# A minibinder against a dioxygenase beta subunit

The starting design is a 73-residue helical minibinder that rests its first two helices against the beta subunit of an aromatic-ring-hydroxylating dioxygenase from Gammaproteobacteria. All structures here are computed models, and all binding outcomes are predicted from them rather than measured.

Target sequence: MTAARSPLTRASEVPYEALCQFLYQEARLLDQRKFDEWNDLFAEGGMYWIPLAEDQEDPVNHLSLAYEDSMMRQVRINRLNHDRAWSQKPRSRTSHTVSAIVVESVCEASNQLVVGSAFTVAEWRSFGHRTFAGLYTHTLQISDGRLQIVEKRVDLIDSAEAFEPIEVFI

Starting binder sequence: SDMILYRFVLTESKYIEGNKEALKELLEDLMEVGDKSTDELISTLTKALKKEKDKDNQEMAKKIIEFIKKELQ

Modelled complex:
């Protein structure tokens, strides 16, 4: 199968393999702690969202586990990279696994596509592991020949029962 | 936008509950990255609080605003 040789221009023409590479690269950036590069995958105004409940549709009027624009993601990035002595928190390490990647929809008018996937994240912290699992929903746009994240929605299988902070990006 | 920032602050504060040093660090970074003064942050949180309907969230927000006034001015 011949891949397109021109830059990405139309959401309907994005090869499936390109979507897989994008999601795998996102996971690699997070696991390599290249958080600034990860943040740059987002479109202007793009949101990172972990709703508290699976059927939650209103992140503005209800609490979420995370609902972060570029500035808020940068604040968290600063904390993840923080090395001030009074912090004393060891750096967490993660392993992201992404699978079951499915194109859910394509919108020609907005030049966007919605991609669903399954994930597992292992987080290593001092004195323990934590495991996250669930479904991603990525709303992606094509701009300047590349994919950009308009919204990354993370539906955790245990979101309603979460008692501990989620410090890492999922 | 005021409500989104307000929700971020509440969510992060809930996860770091009981760690005043972490809360101070969060708020200082937010002001620096967002290019906001202490007064601007207080104003934004106060405006959003007026729209808050959940009593537990109202109480948490009031405590955070008082923390900013006492510890970050």
């Amino acid at each position: 199968m011949t891949a397109a040789r021109s830059p990405l221009t139309r959401a309907s023409e994005v090869p499936y393999e390109a979507l897989c590479q994008f999601l795998y690269q996102e996971a690699r950036l997070l696991d390599q702690r290249k958080f600034d590069e990860w943040n740059d995958l987002f479109a202007e105004g793009g949101m990172y969202w972990i709703p508290l409940a699976e059927d939650q549709e209103d992140p503005v009027n209800h609490l979420s586990l995370a609902y972060e624009d570029s500035m808020m993601r940068q604040v968290r990035i600063n904390r993840l990279n923080h090395d001030r002595a009074w912090s004393q928190k060891p750096r967490s390490r993660t392993s992201h696994t992404v699978s079951a990647i499915v194109v859910e929809s394509v919108c020609e008018a907005s030049n966007q596509l919605v991609v669903g996937s399954a994930f597992t994240v292992a987080e290593w912290r001092s004195f323990g592991h934590r495991t996250f699992a669930g479904l991603y929903t990525h709303t992606l746009q094509i701009s300047d020949g590349r994919l950009q994240i308009v919204e990354k929605r993370v539906d955790l299988i245990d979101s309603a029962e979460a008692f501990e902070p989620i410090e890492v990006f999922i | 936008s005021d409500m989104i920032l307000y929700r971020f602050v509440l969510t992060e504060s809930k996860y770091i509950e009981g760690n005043k040093e972490a809360l101070k660090e969060l708020l200082e970074d937010l002001m620096e990255v967002g290019d906001k003064s202490t007064d601007e942050l207080i104003s934004t949180l106060t405006k959003a609080l007026k729209k808050e309907k959940d009593k537990d969230n109202q109480e948490m927000a009031k405590k955070i605003i008082e923390f900013i006034k006492k510890e970050l001015q």

Along the binder's first helix, Ile4, Leu5 and Phe8 gather around the target's Met72, while Arg7 and Thr11 hydrogen-bond to the backbone of a target loop. Glu12 pairs with the target's Arg76 and Arg79, and Tyr15 lies against the target's Leu65 and Pro165. From the second helix, Glu25 meets the target's Trp86, and Val33 meets its Met71, Gln74 and Val75.

Each variant is made from the incumbent, the best design so far. Residues belong to the binder unless marked as the target's.

## The two helices facing the target

Is arginine in place of Glu25 predicted to strengthen or weaken binding? Neither; predicted binding stays about the same. The glutamate rests on the target's Trp86, whereas the arginine lies against its His82. This second-helix site seems to tolerate either charge, and the starting design stays.

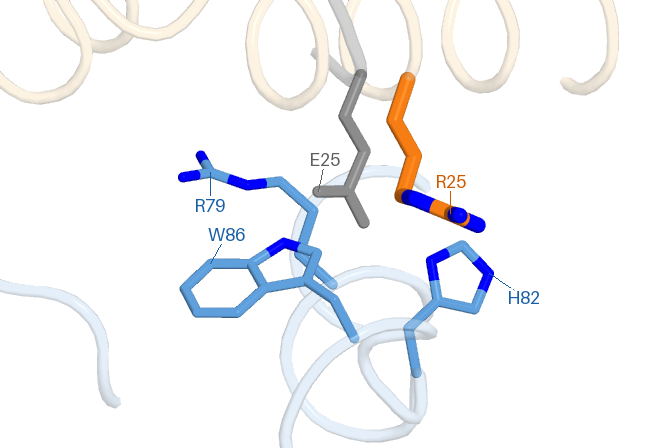
Arginine in place of Glu25 near the target's Arg79, His82 and Trp86, with the old side chain gray, the new one orange and target residues blue. Dashes in these pictures mark polar contacts in a single prediction; the discussion ignores those that don't recur across predictions.

Is leucine in place of Phe8 a gain, a loss or neutral? A large predicted loss. The phenyl ring sits against the target's Glu68, Met72 and Val75, and with leucine the binder cannot be placed reliably. Leucine is also hydrophobic, so the ring's size and flat shape probably matter.

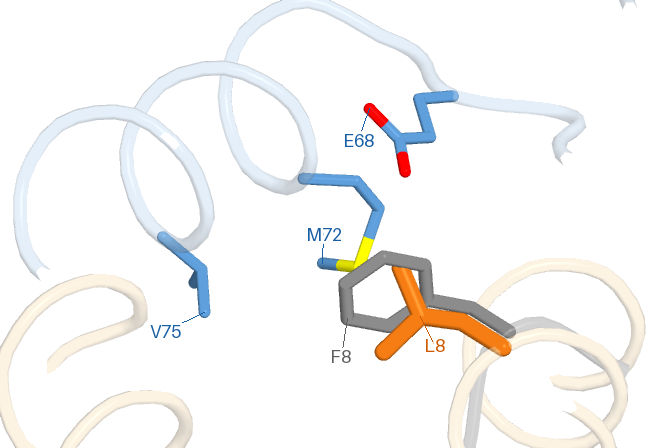
Leucine in place of Phe8, with the target's Glu68, Met72 and Val75.

Does methionine in place of Leu30 make a tighter or a looser binder? Neither; modelled affinity roughly matches the incumbent's. On the second helix, leucine only grazes the target's Met71 and Val75, while methionine settles against that valine. The closer contact brings no clear benefit, so leucine stays.

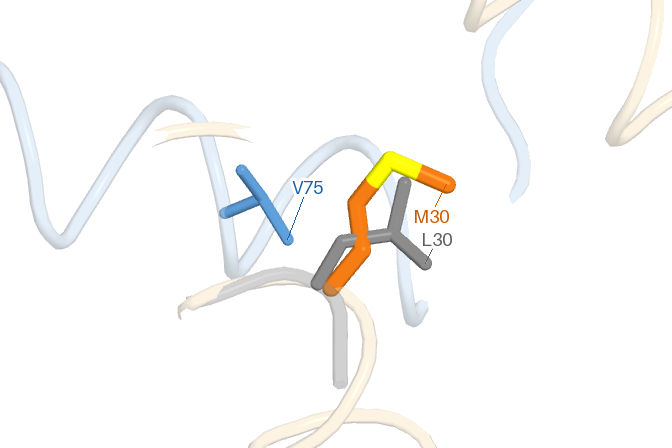
Methionine in place of Leu30, beside the target's Val75.

Which binds more strongly, the incumbent or a variant with methionine in place of Ile16? The variant is predicted to, and it becomes the incumbent. Both side chains merely brush the target's Arg79 from the first helix, but Leu26 now rests on that arginine. The benefit may be indirect, with the flexible, unbranched methionine letting its neighbours settle.

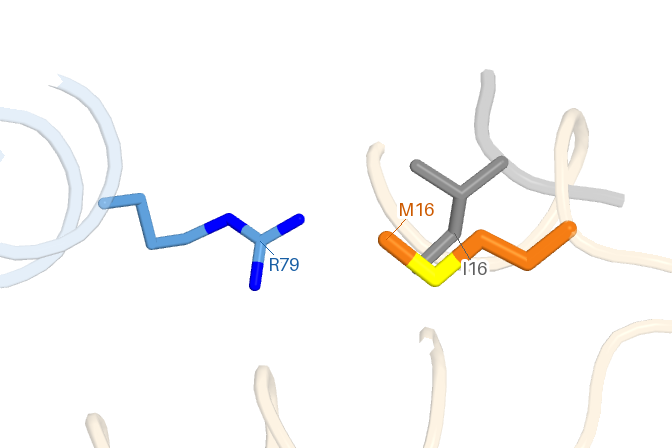
Methionine in place of Ile16, near the target's Arg79.

## The first helix and the target's arginines

Do methionine in place of Phe8, glutamine in place of Glu12 and tyrosine in place of Met16 together strengthen or weaken binding? They are predicted to weaken it greatly. Of the ring's three partners, Met8 keeps only the target's Met72, and Gln12 gives up the salt bridge to its Arg76. Tyr16 hydrogen-bonds to the target's Arg79 and touches its Pro165, and Glu25 pairs with its Arg84, but these additions evidently do not compensate.

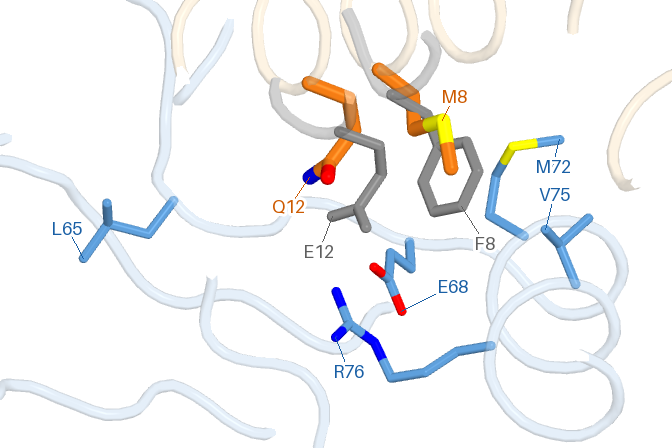
Methionine in place of Phe8 and glutamine in place of Glu12, with the target's Leu65, Glu68, Met72, Val75 and Arg76.

Does glutamine in place of Glu12, taken alone, count as a gain, a loss or neutral? A predicted loss. Glutamate sits close to the like charge of the target's Glu68 but forms a salt bridge with its Arg76; neutral glutamine hardly reaches either. The attraction appears to be worth more than relief from the repulsion.

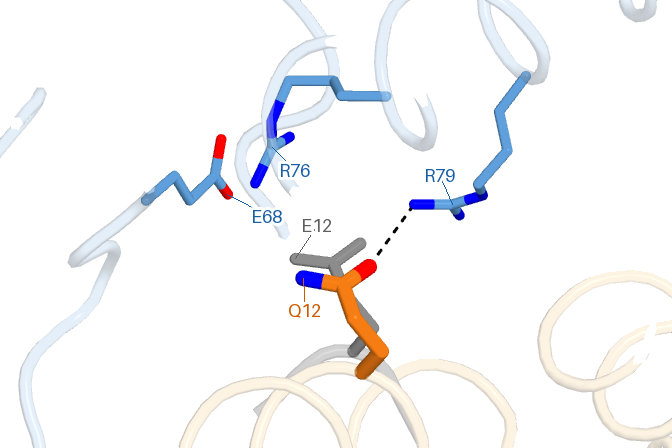
Glutamine in place of Glu12, with the target's Glu68, Arg76 and Arg79.

Is the binder tighter or looser with phenylalanine in place of Met16? Looser, by prediction. Where methionine skims the target's Arg79, the ring presses on both that arginine and the target's Trp86. The arginine gains a salt bridge to Glu12 and loses one to Asp29, so the ring may disturb a favorable arrangement despite touching more of the target.

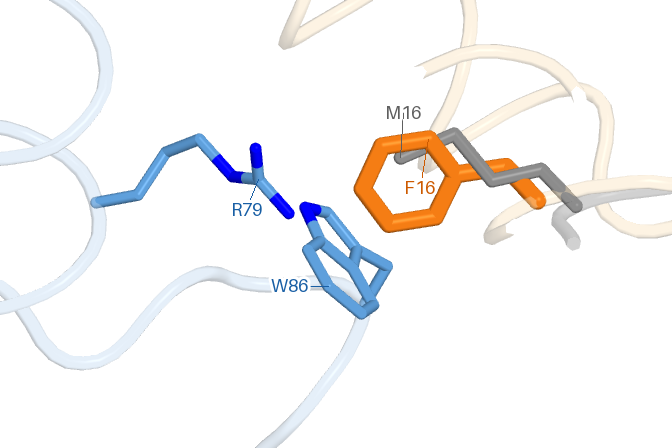
Phenylalanine in place of Met16, with the target's Arg79 and Trp86.

## The target's Met72 patch and neighbouring loop

Which holds the target better, the incumbent or a variant with threonine in place of Arg7, methionine in place of Phe8 and histidine in place of Thr11? The incumbent, by a wide predicted margin. Its Arg7 hydrogen-bonds to the backbone of the target's Val60 and Asn61, its Phe8 covers the patch around the target's Met72, and its Thr11 lightly touches the target's Leu63 to Leu65. The variant has no dependable bound arrangement. Losing the ring is a plausible cause, though the swaps cannot be separated.

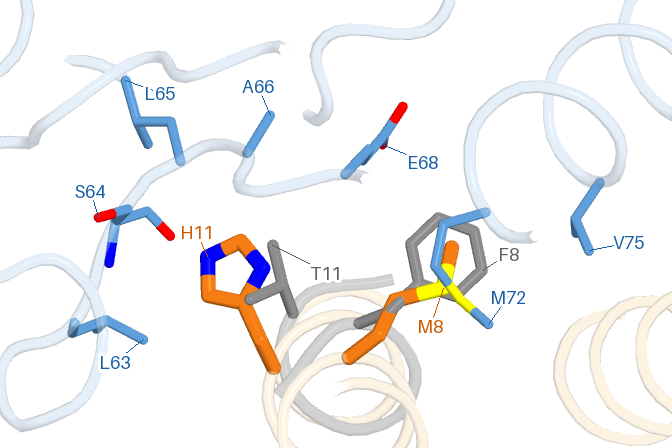
Methionine in place of Phe8 and histidine in place of Thr11, with the target's Leu63 to Ala66, Glu68, Met72 and Val75.

Is binding strengthened or weakened by valine in place of Phe8, isoleucine in place of Leu26 and histidine in place of Lys36? It is predicted to be much weaker, and the binder's placement is too uncertain to read contacts. In the incumbent, Leu26 leans on the target's Arg79, while Lys36 sits in a loop without a lasting partner. Valine is probably too short to stand in for the ring, but the other swaps may contribute.

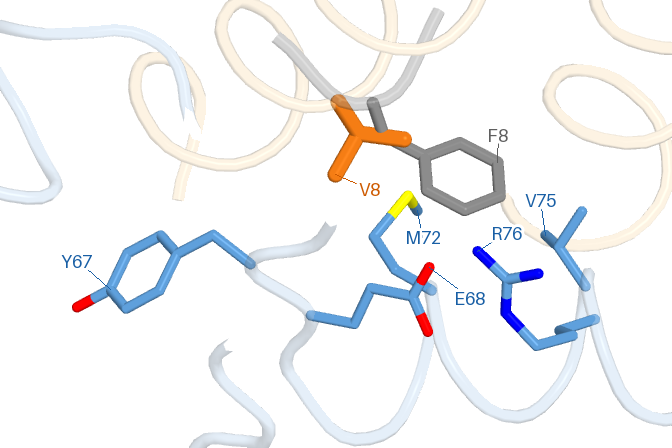
Valine in place of Phe8, with the target's Tyr67, Glu68, Met72, Val75 and Arg76.

With Met16 now present, is leucine in place of Phe8 a gain, a loss or neutral? Again a large predicted loss. The ring's fit against the target's Glu68, Met72 and Val75 gives way to a complex with no trustworthy geometry. The improvement at position 16 does not make Phe8 dispensable.

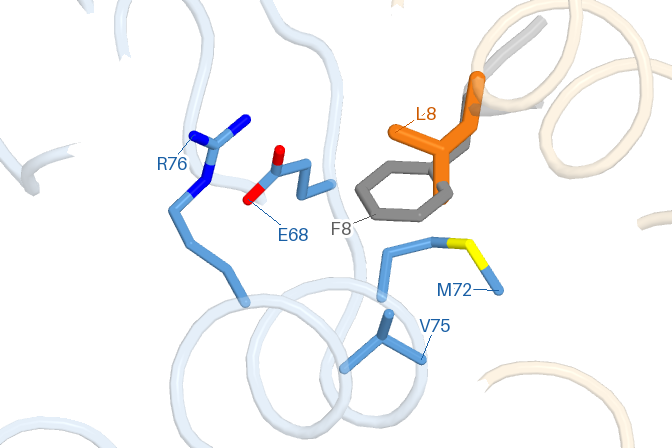
Leucine in place of Phe8, with the target's Glu68, Met72, Val75 and Arg76.

Do arginine in place of Ile4, lysine in place of Leu5 and isoleucine in place of Asp29 give a tighter or a looser binder? A far looser one, as modelled. Arg4 keeps the contacts with the target's Met47 and Tyr67, while position 5 shifts from its Met72 to its Met71. Ile29 trades a salt bridge with the target's Arg79 for packing on its Val75, Asn78 and Arg79, and Glu12 takes up pairing with that arginine. Putting charges on a largely nonpolar surface at positions 4 and 5 may be the cost, though no swap is isolated.

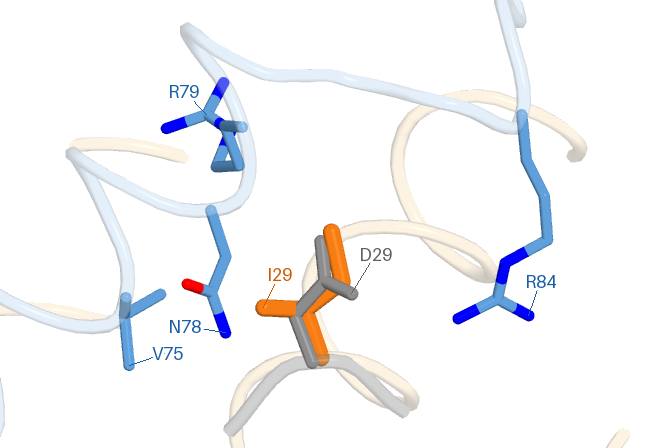
Isoleucine in place of Asp29, with the target's Val75, Asn78, Arg79 and Arg84.

How does tyrosine in place of Thr11 rank against the incumbent? The incumbent is predicted to bind more strongly. Threonine only brushes the target's Leu63, Ser64 and Leu65; tyrosine lies on the last two and hydrogen-bonds to the backbone of the target's Leu65. Arg7 also gains packing on the target's Val60. These added contacts do not explain the decline.

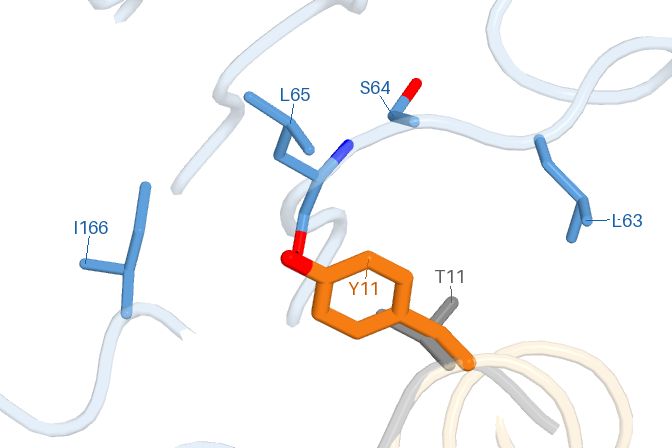
Tyrosine in place of Thr11, with the target's Leu63, Ser64, Leu65 and Ile166.

Does tryptophan in place of Arg7 strengthen or weaken binding? It is predicted to weaken it. Tryptophan keeps the backbone hydrogen bond to the target's Val60, drops the one to its Asn61, and rests on its His62 and Leu63. Elsewhere, Ile4 leaves the target's Met47, and the target's Arg79 loses both Leu26's packing and Asp29's salt bridge. The bulky ring may shift the whole binder.

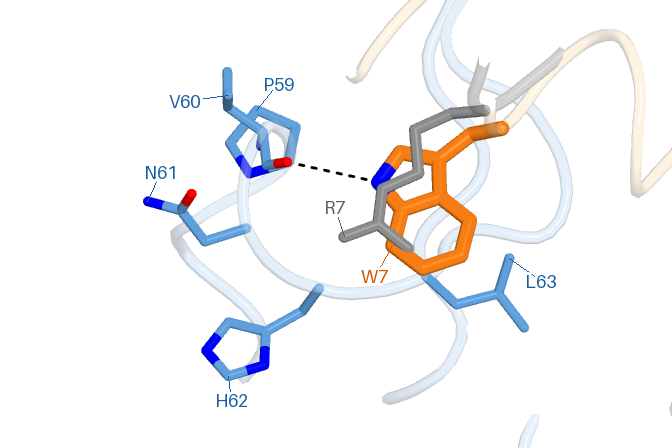
Tryptophan in place of Arg7, beside the target's Pro59 to Leu63.

## The target's Val75 helix and the binder's outer positions

Are glutamine in place of Tyr15, isoleucine in place of Asp29 and arginine in place of Lys70 a gain, a loss or neutral? A predicted gain, and all three pass into the new incumbent. Gln15 keeps tyrosine's contact with the target's Pro165 and adds a hydrogen bond to the backbone of its Ile166. Ile29 spreads over the target's Val75, Asn78 and Arg79, while Glu12 replaces Asp29 as that arginine's charged partner. Leu30 now rests on the target's Met72 and Val75. Position 70, on the fourth helix, has no stable target contact before or after. The new hydrogen bond and broader nonpolar packing are both plausible reasons, but no single swap can be credited.

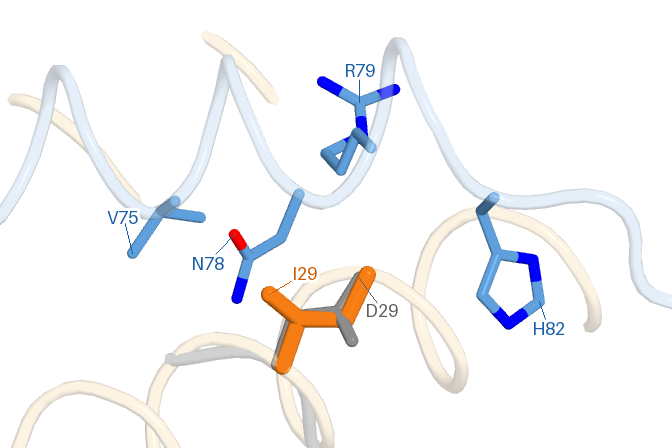
Isoleucine in place of Asp29, with the target's Val75, Asn78, Arg79 and His82.

Does threonine in place of Ser37 tighten or loosen binding? Neither; expected affinity is about level with the incumbent's. Neither side chain engages the target steadily from this loop, so the extra methyl group probably has nothing to meet. Serine stays.

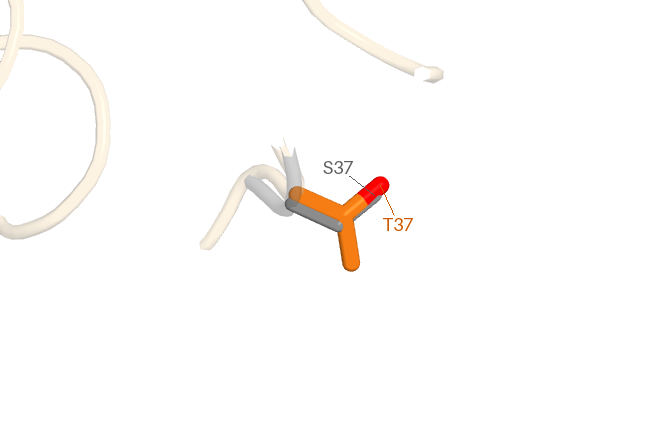
Threonine in place of Ser37, with no target residue near enough to draw.

Which binds more strongly, the incumbent or a variant with lysine in place of Glu59? They look equivalent in the predictions, so the incumbent stands. This fourth-helix position makes no lasting target contact with either charge. Glu25 loses its contact with the target's Trp86, at no evident cost.

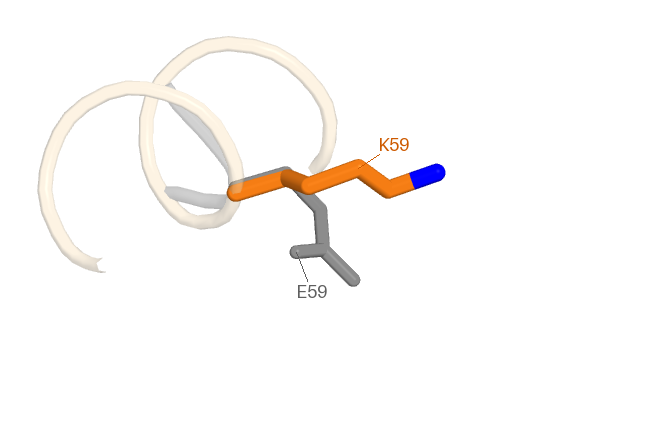
Lysine in place of the binder's Glu59, with no target residue close enough to show.

## Along the target from Met71 to Trp86

Is phenylalanine in place of Leu5 expected to strengthen or weaken binding? It is expected to weaken it sharply. Leucine touches the target's Met72, and the ring reaches its Met71 too. However, Ile4 moves from the target's Met47 to its Met72, Gln15 loses its backbone hydrogen bond, and Glu25 leaves the target's Trp86. Extra bulk near the start of the helix may lever distant contacts apart.

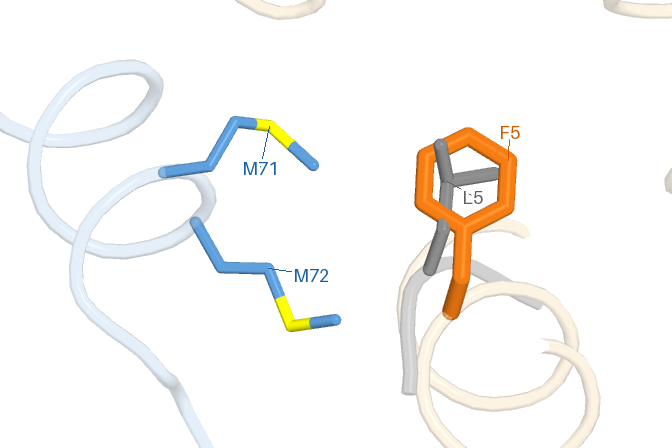
Phenylalanine in place of Leu5, with the target's Met71 and Met72.

Do lysine in place of Met16, leucine in place of Glu25 and aspartate in place of Ile29 amount to a gain, a loss or no change? A large predicted loss. Lys16, like methionine, only grazes the target's Arg79, as does Leu25, which gives up the target's Trp86. Asp29 touches and hydrogen-bonds to the target's Asn78 but lacks isoleucine's packing on its Val75 and Arg79.

Elsewhere, Met3, Ile4 and Arg7 gain contacts with the target's Val60, Met72 and Asn61, respectively. Ile4 and Leu26 lose their packing on its Met47 and Arg79, and Gln15 loses its hydrogen bond. Thinner packing and a positive charge near the arginine could both contribute.

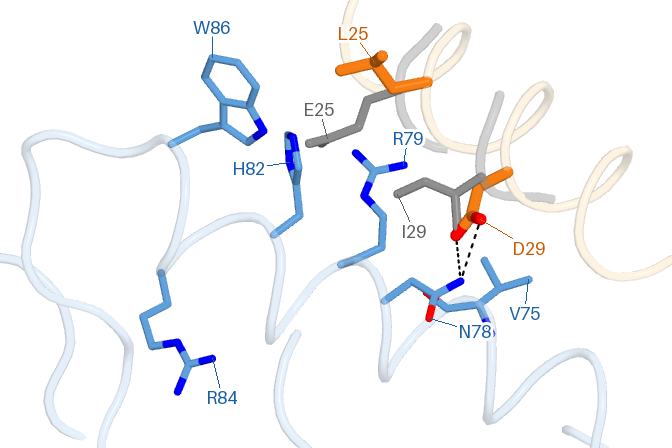
Aspartate in place of Ile29 and leucine in place of Glu25, with the target's Val75, Asn78, Arg79, His82, Arg84 and Trp86.

## The whole interface

The best design carries methionine in place of Ile16, glutamine in place of Tyr15, isoleucine in place of Asp29 and arginine in place of Lys70. It is predicted to bind far better than the starting design, and its interface is modelled with confidence.

Final binder sequence: SDMILYRFVLTESKQMEGNKEALKELLEILMEVGDKSTDELISTLTKALKKEKDKDNQEMAKKIIEFIKRELQ

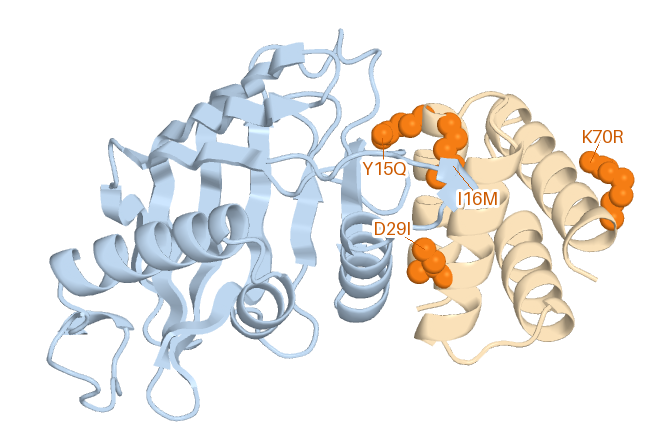
The final complex, with the target pale blue, the binder pale orange and side chains that differ from the start as orange spheres.

What does this target want from a binder? The predictions favor phenylalanine at position 8, against the target's Glu68, Met72 and Val75; every variant that replaces it fares far worse. They also favor glutamate at 12 to pair with the target's Arg76 and Arg79, and leucine at 5 on its Met72. Methionine does better at 16 than isoleucine or phenylalanine. Glutamine at 15, bonding to the target's backbone, and isoleucine at 29, lying along the target's helix with Leu26, Leu30 and Val33, are favored as part of a combined change.

The predictions argue against large aromatic rings at 5, 7, 11 and 16, even when they add contacts, and less certainly against positive charges at 4 and 5. The single swaps tried at 25, 30, 37 and 59 make little difference.